# Side-chain replacements in a nanobody against a MarR family regulator

The surface covered by the nanobody was largely helical and belonged to a MarR family DNA-binding transcriptional regulator from Bacteroidota. It combined a stretch of helix and loop bearing an exposed phenylalanine with a C-terminal helix rich in charged residues.

Target sequence: MTKLSYSNVGTLLDRTTRLLKAHFQRAFKEAEIDLTPEQWVLLDHLQASGASSQTDLANGTFKDAPTVSRIIDKLAKKGFAARTRFPNDRRRYQVALTKKGEETHAVLYPRVQALREQTWEGLTEDDYAEFTRLLEGIRDNFPE

Starting nanobody (VHH) sequence: EVQLVESGGGLVQAGGSLRLSCVASGIRKLLGQHAWYRQPPGNERDWVATIESKRRNEADSVKGRFTVSRDNAKNTLYLQMNSLEPEDTATYYCWDLLFGIWGQGTLVTVSS

Co-folded model of the target and the binder:
Amino acid sequence: MTKLSYSNVGTLLDRTTRLLKAHFQRAFKEAEIDLTPEQWVLLDHLQASGASSQTDLANGTFKDAPTVSRIIDKLAKKGFAARTRFPNDRRRYQVALTKKGEETHAVLYPRVQALREQTWEGLTEDDYAEFTRLLEGIRDNFPE
Amino acid sequence: EVQLVESGGGLVQAGGSLRLSCVASGIRKLLGQHAWYRQPPGNERDWVATIESKRRNEADSVKGRFTVSRDNAKNTLYLQMNSLEPEDTATYYCWDLLFGIWGQGTLVTVSS
Repeated sequence: MTKLSYSNVGTLLDRTTRLLKAHFQRAFKEAEIDLTPEQWVLLDHLQASGASSQTDLANGTFKDAPTVSRIIDKLAKKGFAARTRFPNDRRRYQVALTKKGEETHAVLYPRVQALREQTWEGLTEDDYAEFTRLLEGIRDNFPE
Repeated sequence: EVQLVESGGGLVQAGGSLRLSCVASGIRKLLGQHAWYRQPPGNERDWVATIESKRRNEADSVKGRFTVSRDNAKNTLYLQMNSLEPEDTATYYCWDLLFGIWGQGTLVTVSS
């Protein structure tokens, strides 16, 4: 049975990811918005989902709680998100975008969409689906 | 072009069960993260459950009672809801995170 060298594919994946993140970071900087790609992902999620508890954010996105808390702290420090009490249950806290966070999303969203279109230029919908399937298959071989 | 249509809602007594379906059209396969959210009357939308490939999480308030699943052969996302309580009354929505698309919702009413 012939074994494949996975180190070459792993290096390509790492370099590709770093390149994509660098372009997202550059786009945010050109828009004069202090945000990282990691922070954008959670900001975008909150824009779509609305207010949510930190527990639901972590579990609903398969992220560990300390990671979510750290990202929320940074978004809050930058004025993009805030922790408040639920209107109908003041014993619970929710995280929601601020007005600044919503406005920031509106500024960045078309730039992010343009980068996503550029990412897949020259590739087909079937390529996208197969690539996604393969990444999920690899991920599923490893416990969190 | 890509559409999500929920079904299976209705009126049920406390302790009962329902199975919600979310059928996707305009795509060939369900990929990435898919989720169920619910919006109780007069309240904000709450996360219920998320599935990504073989990984599943349900909100603490429904864990052990609700189970999310996916059938890629039918392009359908499911939510099995058991031991329903009046607090589960809500409009239930499915969400395709990959395409950023919500369904139109299906109403579940749990009477005491």

Residues are numbered sequentially along each chain, not by an antibody scheme. All structures and binding effects described here were computed, and none was measured.

In the starting design, CDR1 lay along target residues D126 to E136, while CDR2 reached from target N59, G60 and F62 across to R139, D140 and E144. CDR3 met target H45, A48, S49 and Y128, and framework residues Y37 and W47 extended the interface. Each mutant was made from, and compared with, the best design so far, called the reference.

## 1. Q33L

In our computational screen, Q33L was predicted to weaken binding. The CDR1 glutamine had rested against target F62. Leucine kept that contact and added target T61, while binder R55 lost its packing against target R139. A more hydrophobic side chain was apparently not enough to help here, and the starting design remained the reference.

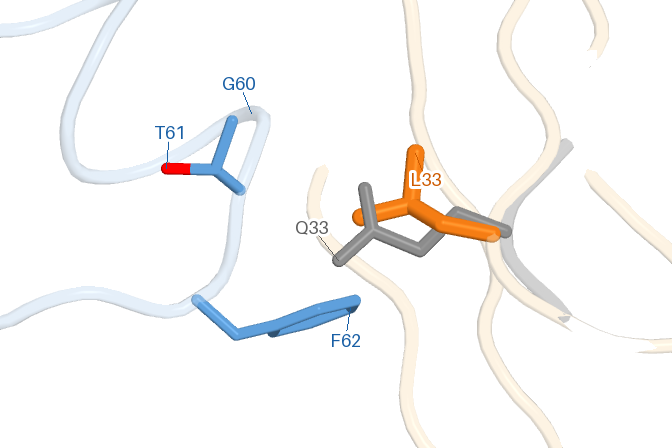
Q33L beside target G60, T61 and F62, with the old side chain in gray, the new one in orange and target residues in blue. Each close-up shows one of several predicted models, with close polar atoms joined by dashes; a bond that most other predictions lack is treated as absent in the text.

## 2. Q33R

Q33R weakened predicted binding. Arginine lay against target T61 but gave up the glutamine's contact with target F62. In this background, the exchange may have cost more than it returned, and the replacement was not kept.

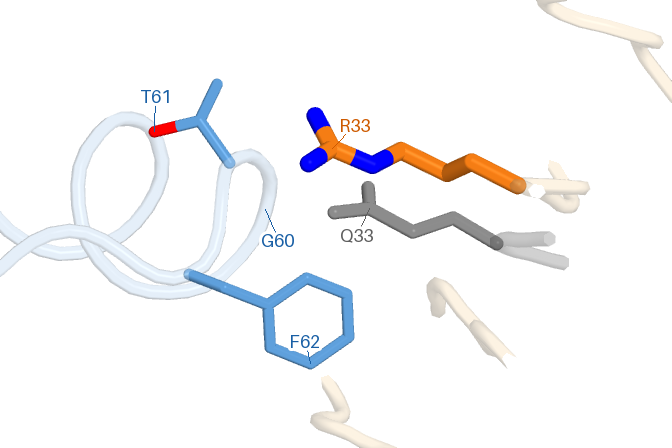
Q33R beside target G60, T61 and F62.

## 3. S53R and N57P

Predicted affinity after S53R and N57P stood far below that of the reference. In CDR2, S53 had touched target E136 and hydrogen-bonded to D140, while binder N57 had bonded to the backbone of target N59 and contacted F62. The mutant could not be placed reliably on the target. Arginine is much larger than serine, and proline cannot donate a hydrogen bond, so either replacement could have been responsible.

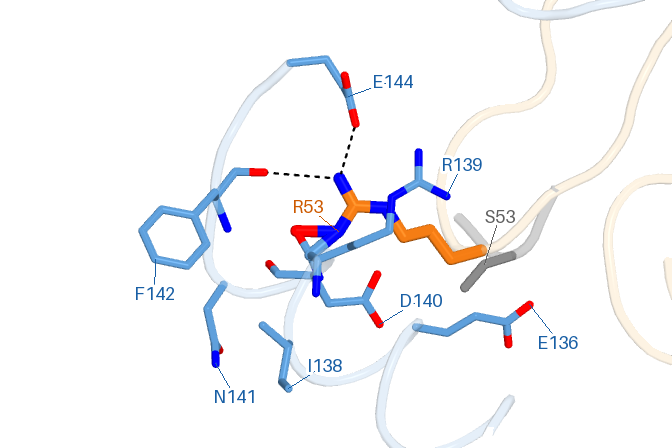
S53R with nearby target residues, including E136, R139, D140 and E144.

## 4. L98D and F99R

The mutant carrying L98D and F99R was predicted to bind more tightly than the reference. In CDR3, L98 had packed against target Y128 and F99 had made no consistent contact; both new residues only grazed Y128. Elsewhere, binder R70 gained a salt bridge to target E136, while binder Q33 and R55 lost their packing against target F62 and R139, respectively. The local contacts did not explain the gain, and neither replacement was tested alone. Both were carried forward in the new reference.

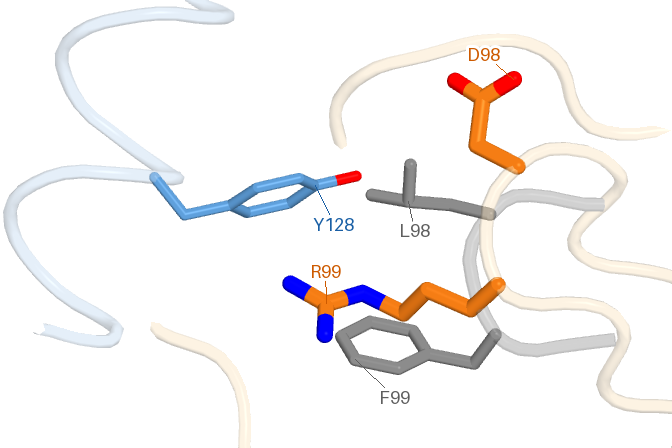
L98D and F99R beside target Y128.

## 5. G32K

Relative to the reference, G32K greatly weakened the modelled association. The backbone of this CDR1 glycine had hydrogen-bonded to target E136, and with lysine no dependable binding arrangement emerged. The close approach of the loop to the helix probably left little room for a long side chain.

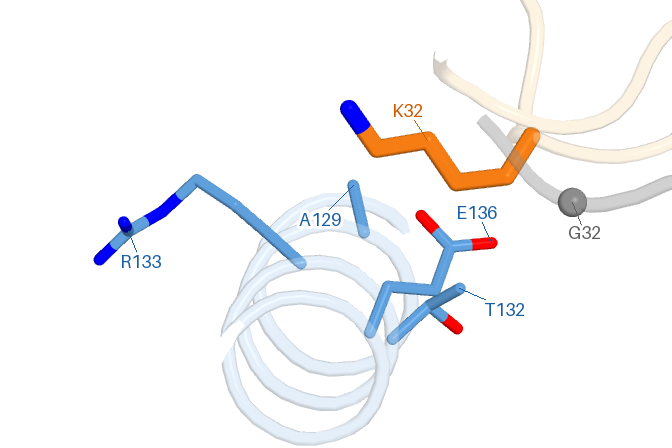
G32K with target A129, T132, R133 and E136.

## 6. K54R

In our screen, K54R was predicted to leave binding about the same. Like the lysine, the CDR2 arginine lay against target D140, and it also formed a salt bridge there. Binder E52 gained packing against target R139. These additions brought no clear benefit, perhaps because water competes well for such charged groups, and K54 was retained.

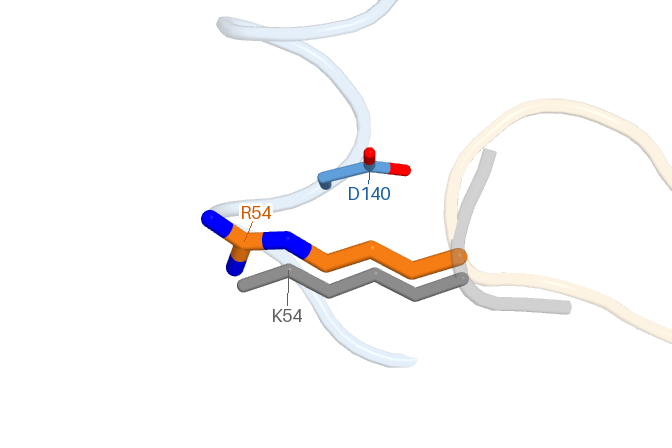
K54R beside target D140.

## 7. E52S

E52S sharply reduced predicted binding. The CDR2 glutamate had contacted target F62 and formed a salt bridge with R139, despite lying near the negative charge of target E136. Serine kept only the F62 contact. Among other shifts, binder R70 lost its bridge to target E136 and binder D98 came close to that same acid. The pairing with target R139 appeared to be worth more than any relief from repulsion.

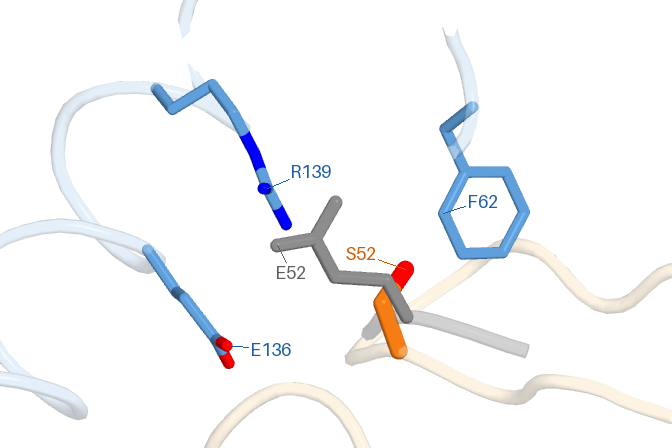
E52S with target F62, E136 and R139.

## 8. T50N

Computed affinity after T50N fell far below that of the reference. The CDR2 threonine had hydrogen-bonded to the backbone of target G60 and nestled against G60 and F62. Asparagine kept these interactions and added a bond to the backbone of target N59. However, binder N57 lost its contact with target F62, and binder W95 its contact with target H45. The longer side chain may have disturbed the surrounding fit by more than a new hydrogen bond could repay.

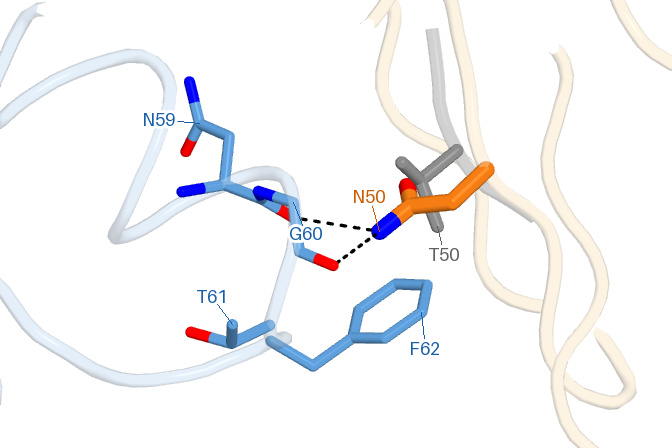
T50N with target N59, G60, T61 and F62.

## 9. L31D

L31D yielded a mutant expected to bind far more loosely than the reference. The CDR1 leucine had covered target A129, T132 and R133, whereas aspartate reached only T132. The salt bridge from binder R70 to target E136 also disappeared. A carboxylate was probably a poor substitute for nonpolar packing on a helix that already carried several acids.

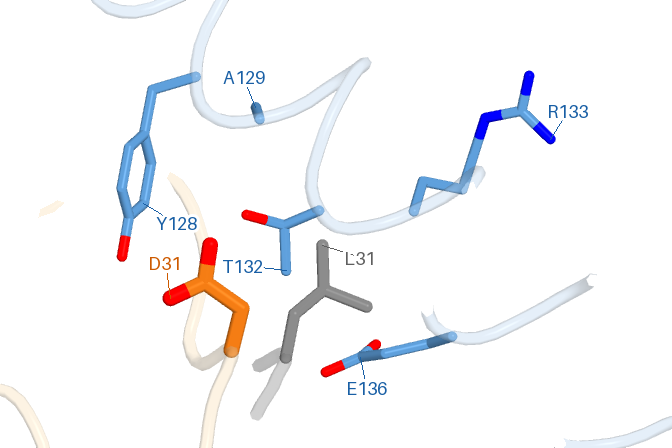
L31D with target Y128, A129, T132, R133 and E136.

## 10. Q33R in the D98/R99 background

Relative to the reference, Q33R strengthened the predicted association. Here the glutamine had only brushed target G60, T61 and F62. Arginine hydrogen-bonded to the T61 backbone and lay against F62, although it approached the positive charge of target K63. Binder Y37 gained a hydrogen bond to target H45 and binder L97 a contact with target T61, while binder S53 lost its packing against target E136.

The same replacement had been unfavorable in the starting design, where it removed an F62 contact instead of supplying one. Its value therefore seemed to depend on the CDR3 sequence. R33 joined D98 and R99 in the reference.

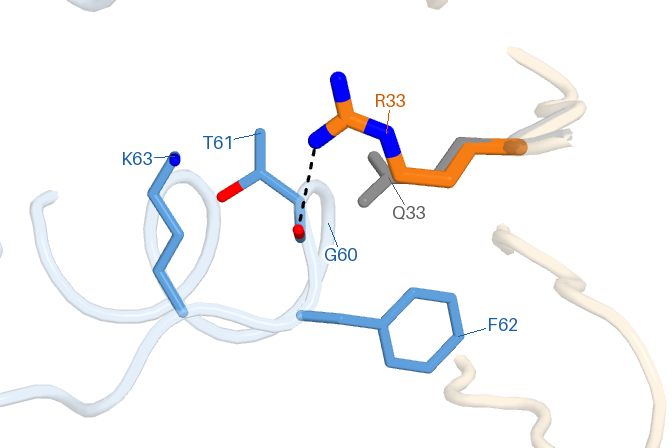
Q33R with target G60, T61, F62 and K63.

## 11. T50H and E52H

Our computational screen predicted much weaker binding for T50H with E52H. The pair removed the threonine that bonded to the backbone of target G60 and the glutamate that paired with target R139, and no reliable complex was obtained. Two rings may have crowded target F62, which both original residues had touched, but their effects could not be separated.

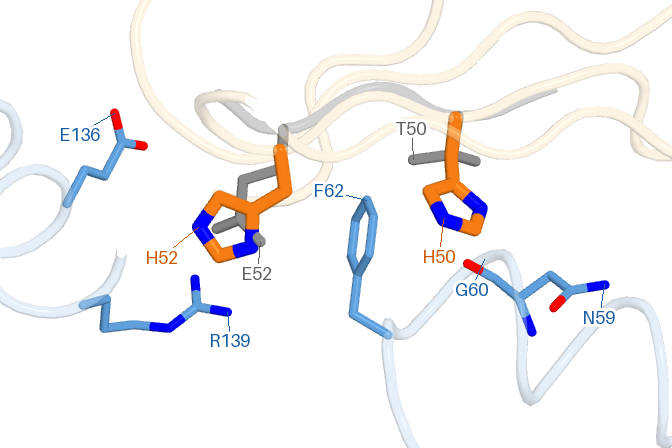
T50H and E52H with target N59, G60, F62, E136 and R139.

## 12. T50H and I51W

T50H with I51W severely weakened predicted binding. Binder T50 had fitted against target G60 and F62, while its CDR2 neighbor I51 had only skimmed F62. The position of this mutant on the target was also uncertain. The result was consistent with a need for a compact residue at position 50, although the bulky tryptophan could itself have distorted the loop.

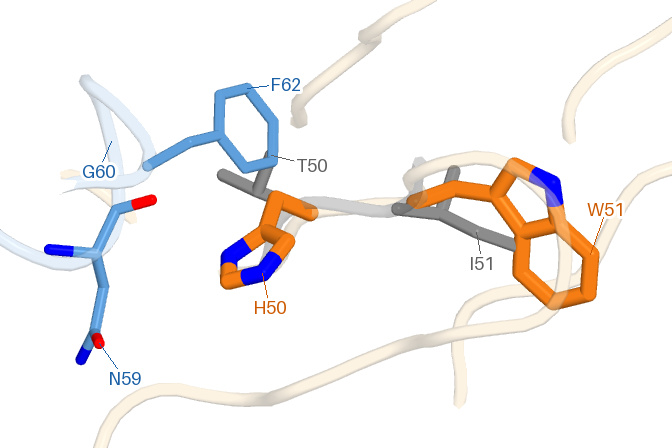
T50H and I51W with target N59, G60 and F62.

## 13. K54E

Predicted affinity after K54E stood roughly level with that of the reference. The lysine had made only marginal contact with target D140, and glutamate made no lasting contact at all. Together with K54R, this charge reversal suggested that binder position 54 contributed little. The reference was unchanged.

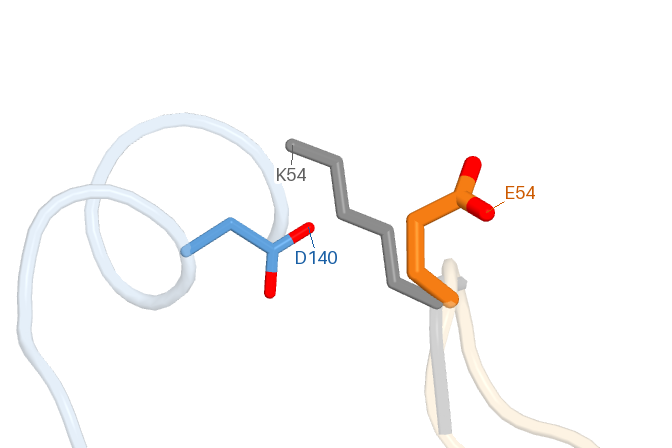
K54E near target D140.

## 14. N57Y

The N57Y mutant was modelled as a far looser binder than the reference. Tyrosine kept the contact with target F62 but traded the hydrogen bond to the target N59 backbone for one to E144. Binder R55 gained interactions with target D140 and F142, whereas binder T50 lost packing against target G60 and binder Y37 lost its bond to target H45. The new contacts near the target's C-terminus apparently did not compensate for a poorer fit around N59 and G60.

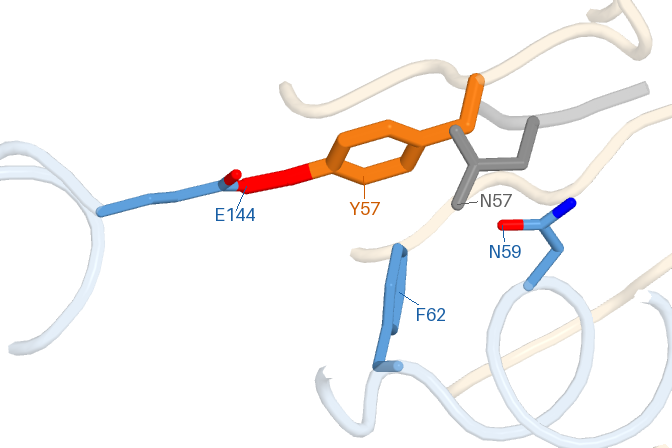
N57Y with target N59, F62 and E144.

## 15. L31V

Relative to the reference, L31V strengthened the computed association. Leucine had contacted target A129, T132, R133 and E136, and valine kept only the first two. Binder S53 regained packing against target E136, but binder R70 and L97 lost their contacts with target E136 and T61, and binder K29 approached the like charge of target R133. These changes did not readily explain the gain, although valine, unlike aspartate, kept the position nonpolar. The replacement was retained.

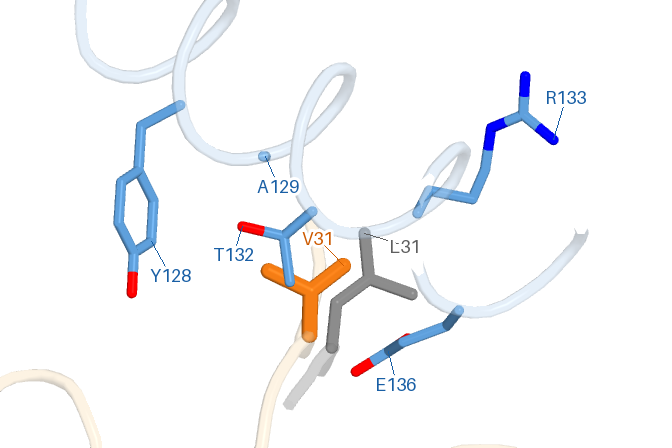
L31V with target Y128, A129, T132, R133 and E136.

## Final design and target preferences

The best design carried L31V, Q33R, L98D and F99R. It was predicted to bind far better than the starting nanobody, and its interface was modelled with confidence.

Final sequence: EVQLVESGGGLVQAGGSLRLSCVASGIRKLVGRHAWYRQPPGNERDWVATIESKRRNEADSVKGRFTVSRDNAKNTLYLQMNSLEPEDTATYYCWDLDRGIWGQGTLVTVSS

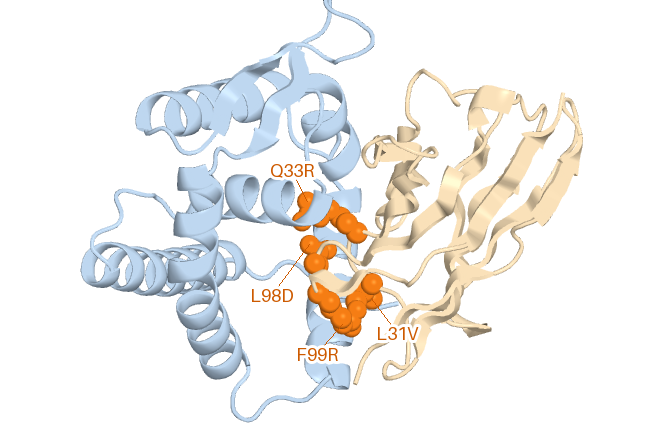
The final complex, with the target in pale blue, the binder in pale orange and the side chains that differ from the start as orange spheres.

The predictions favored a binder that closely fitted the target's N59 to F62 segment while pairing with charges on its C-terminal helix. In CDR2, this meant compact hydrogen-bonding side chains at T50 and N57 to engage the target backbone, and an acid at E52 to meet target R139. Binder position 54 tolerated either charge.

In CDR1, the predictions favored a small nonpolar valine at 31, glycine at 32 and, with D98 and R99 present, arginine at 33. Those two CDR3 residues were supported only as a pair; in the final model, R99 formed a salt bridge with target E125 and lay against Y128. Binder W47, W95 and W102 supplied further packing but were never varied.

The replacements to avoid, according to the predictions, were an acid at 31, a long side chain at 32, loss of the acid at 52, and larger residues at 50 or 57, even when these offered a new hydrogen bond.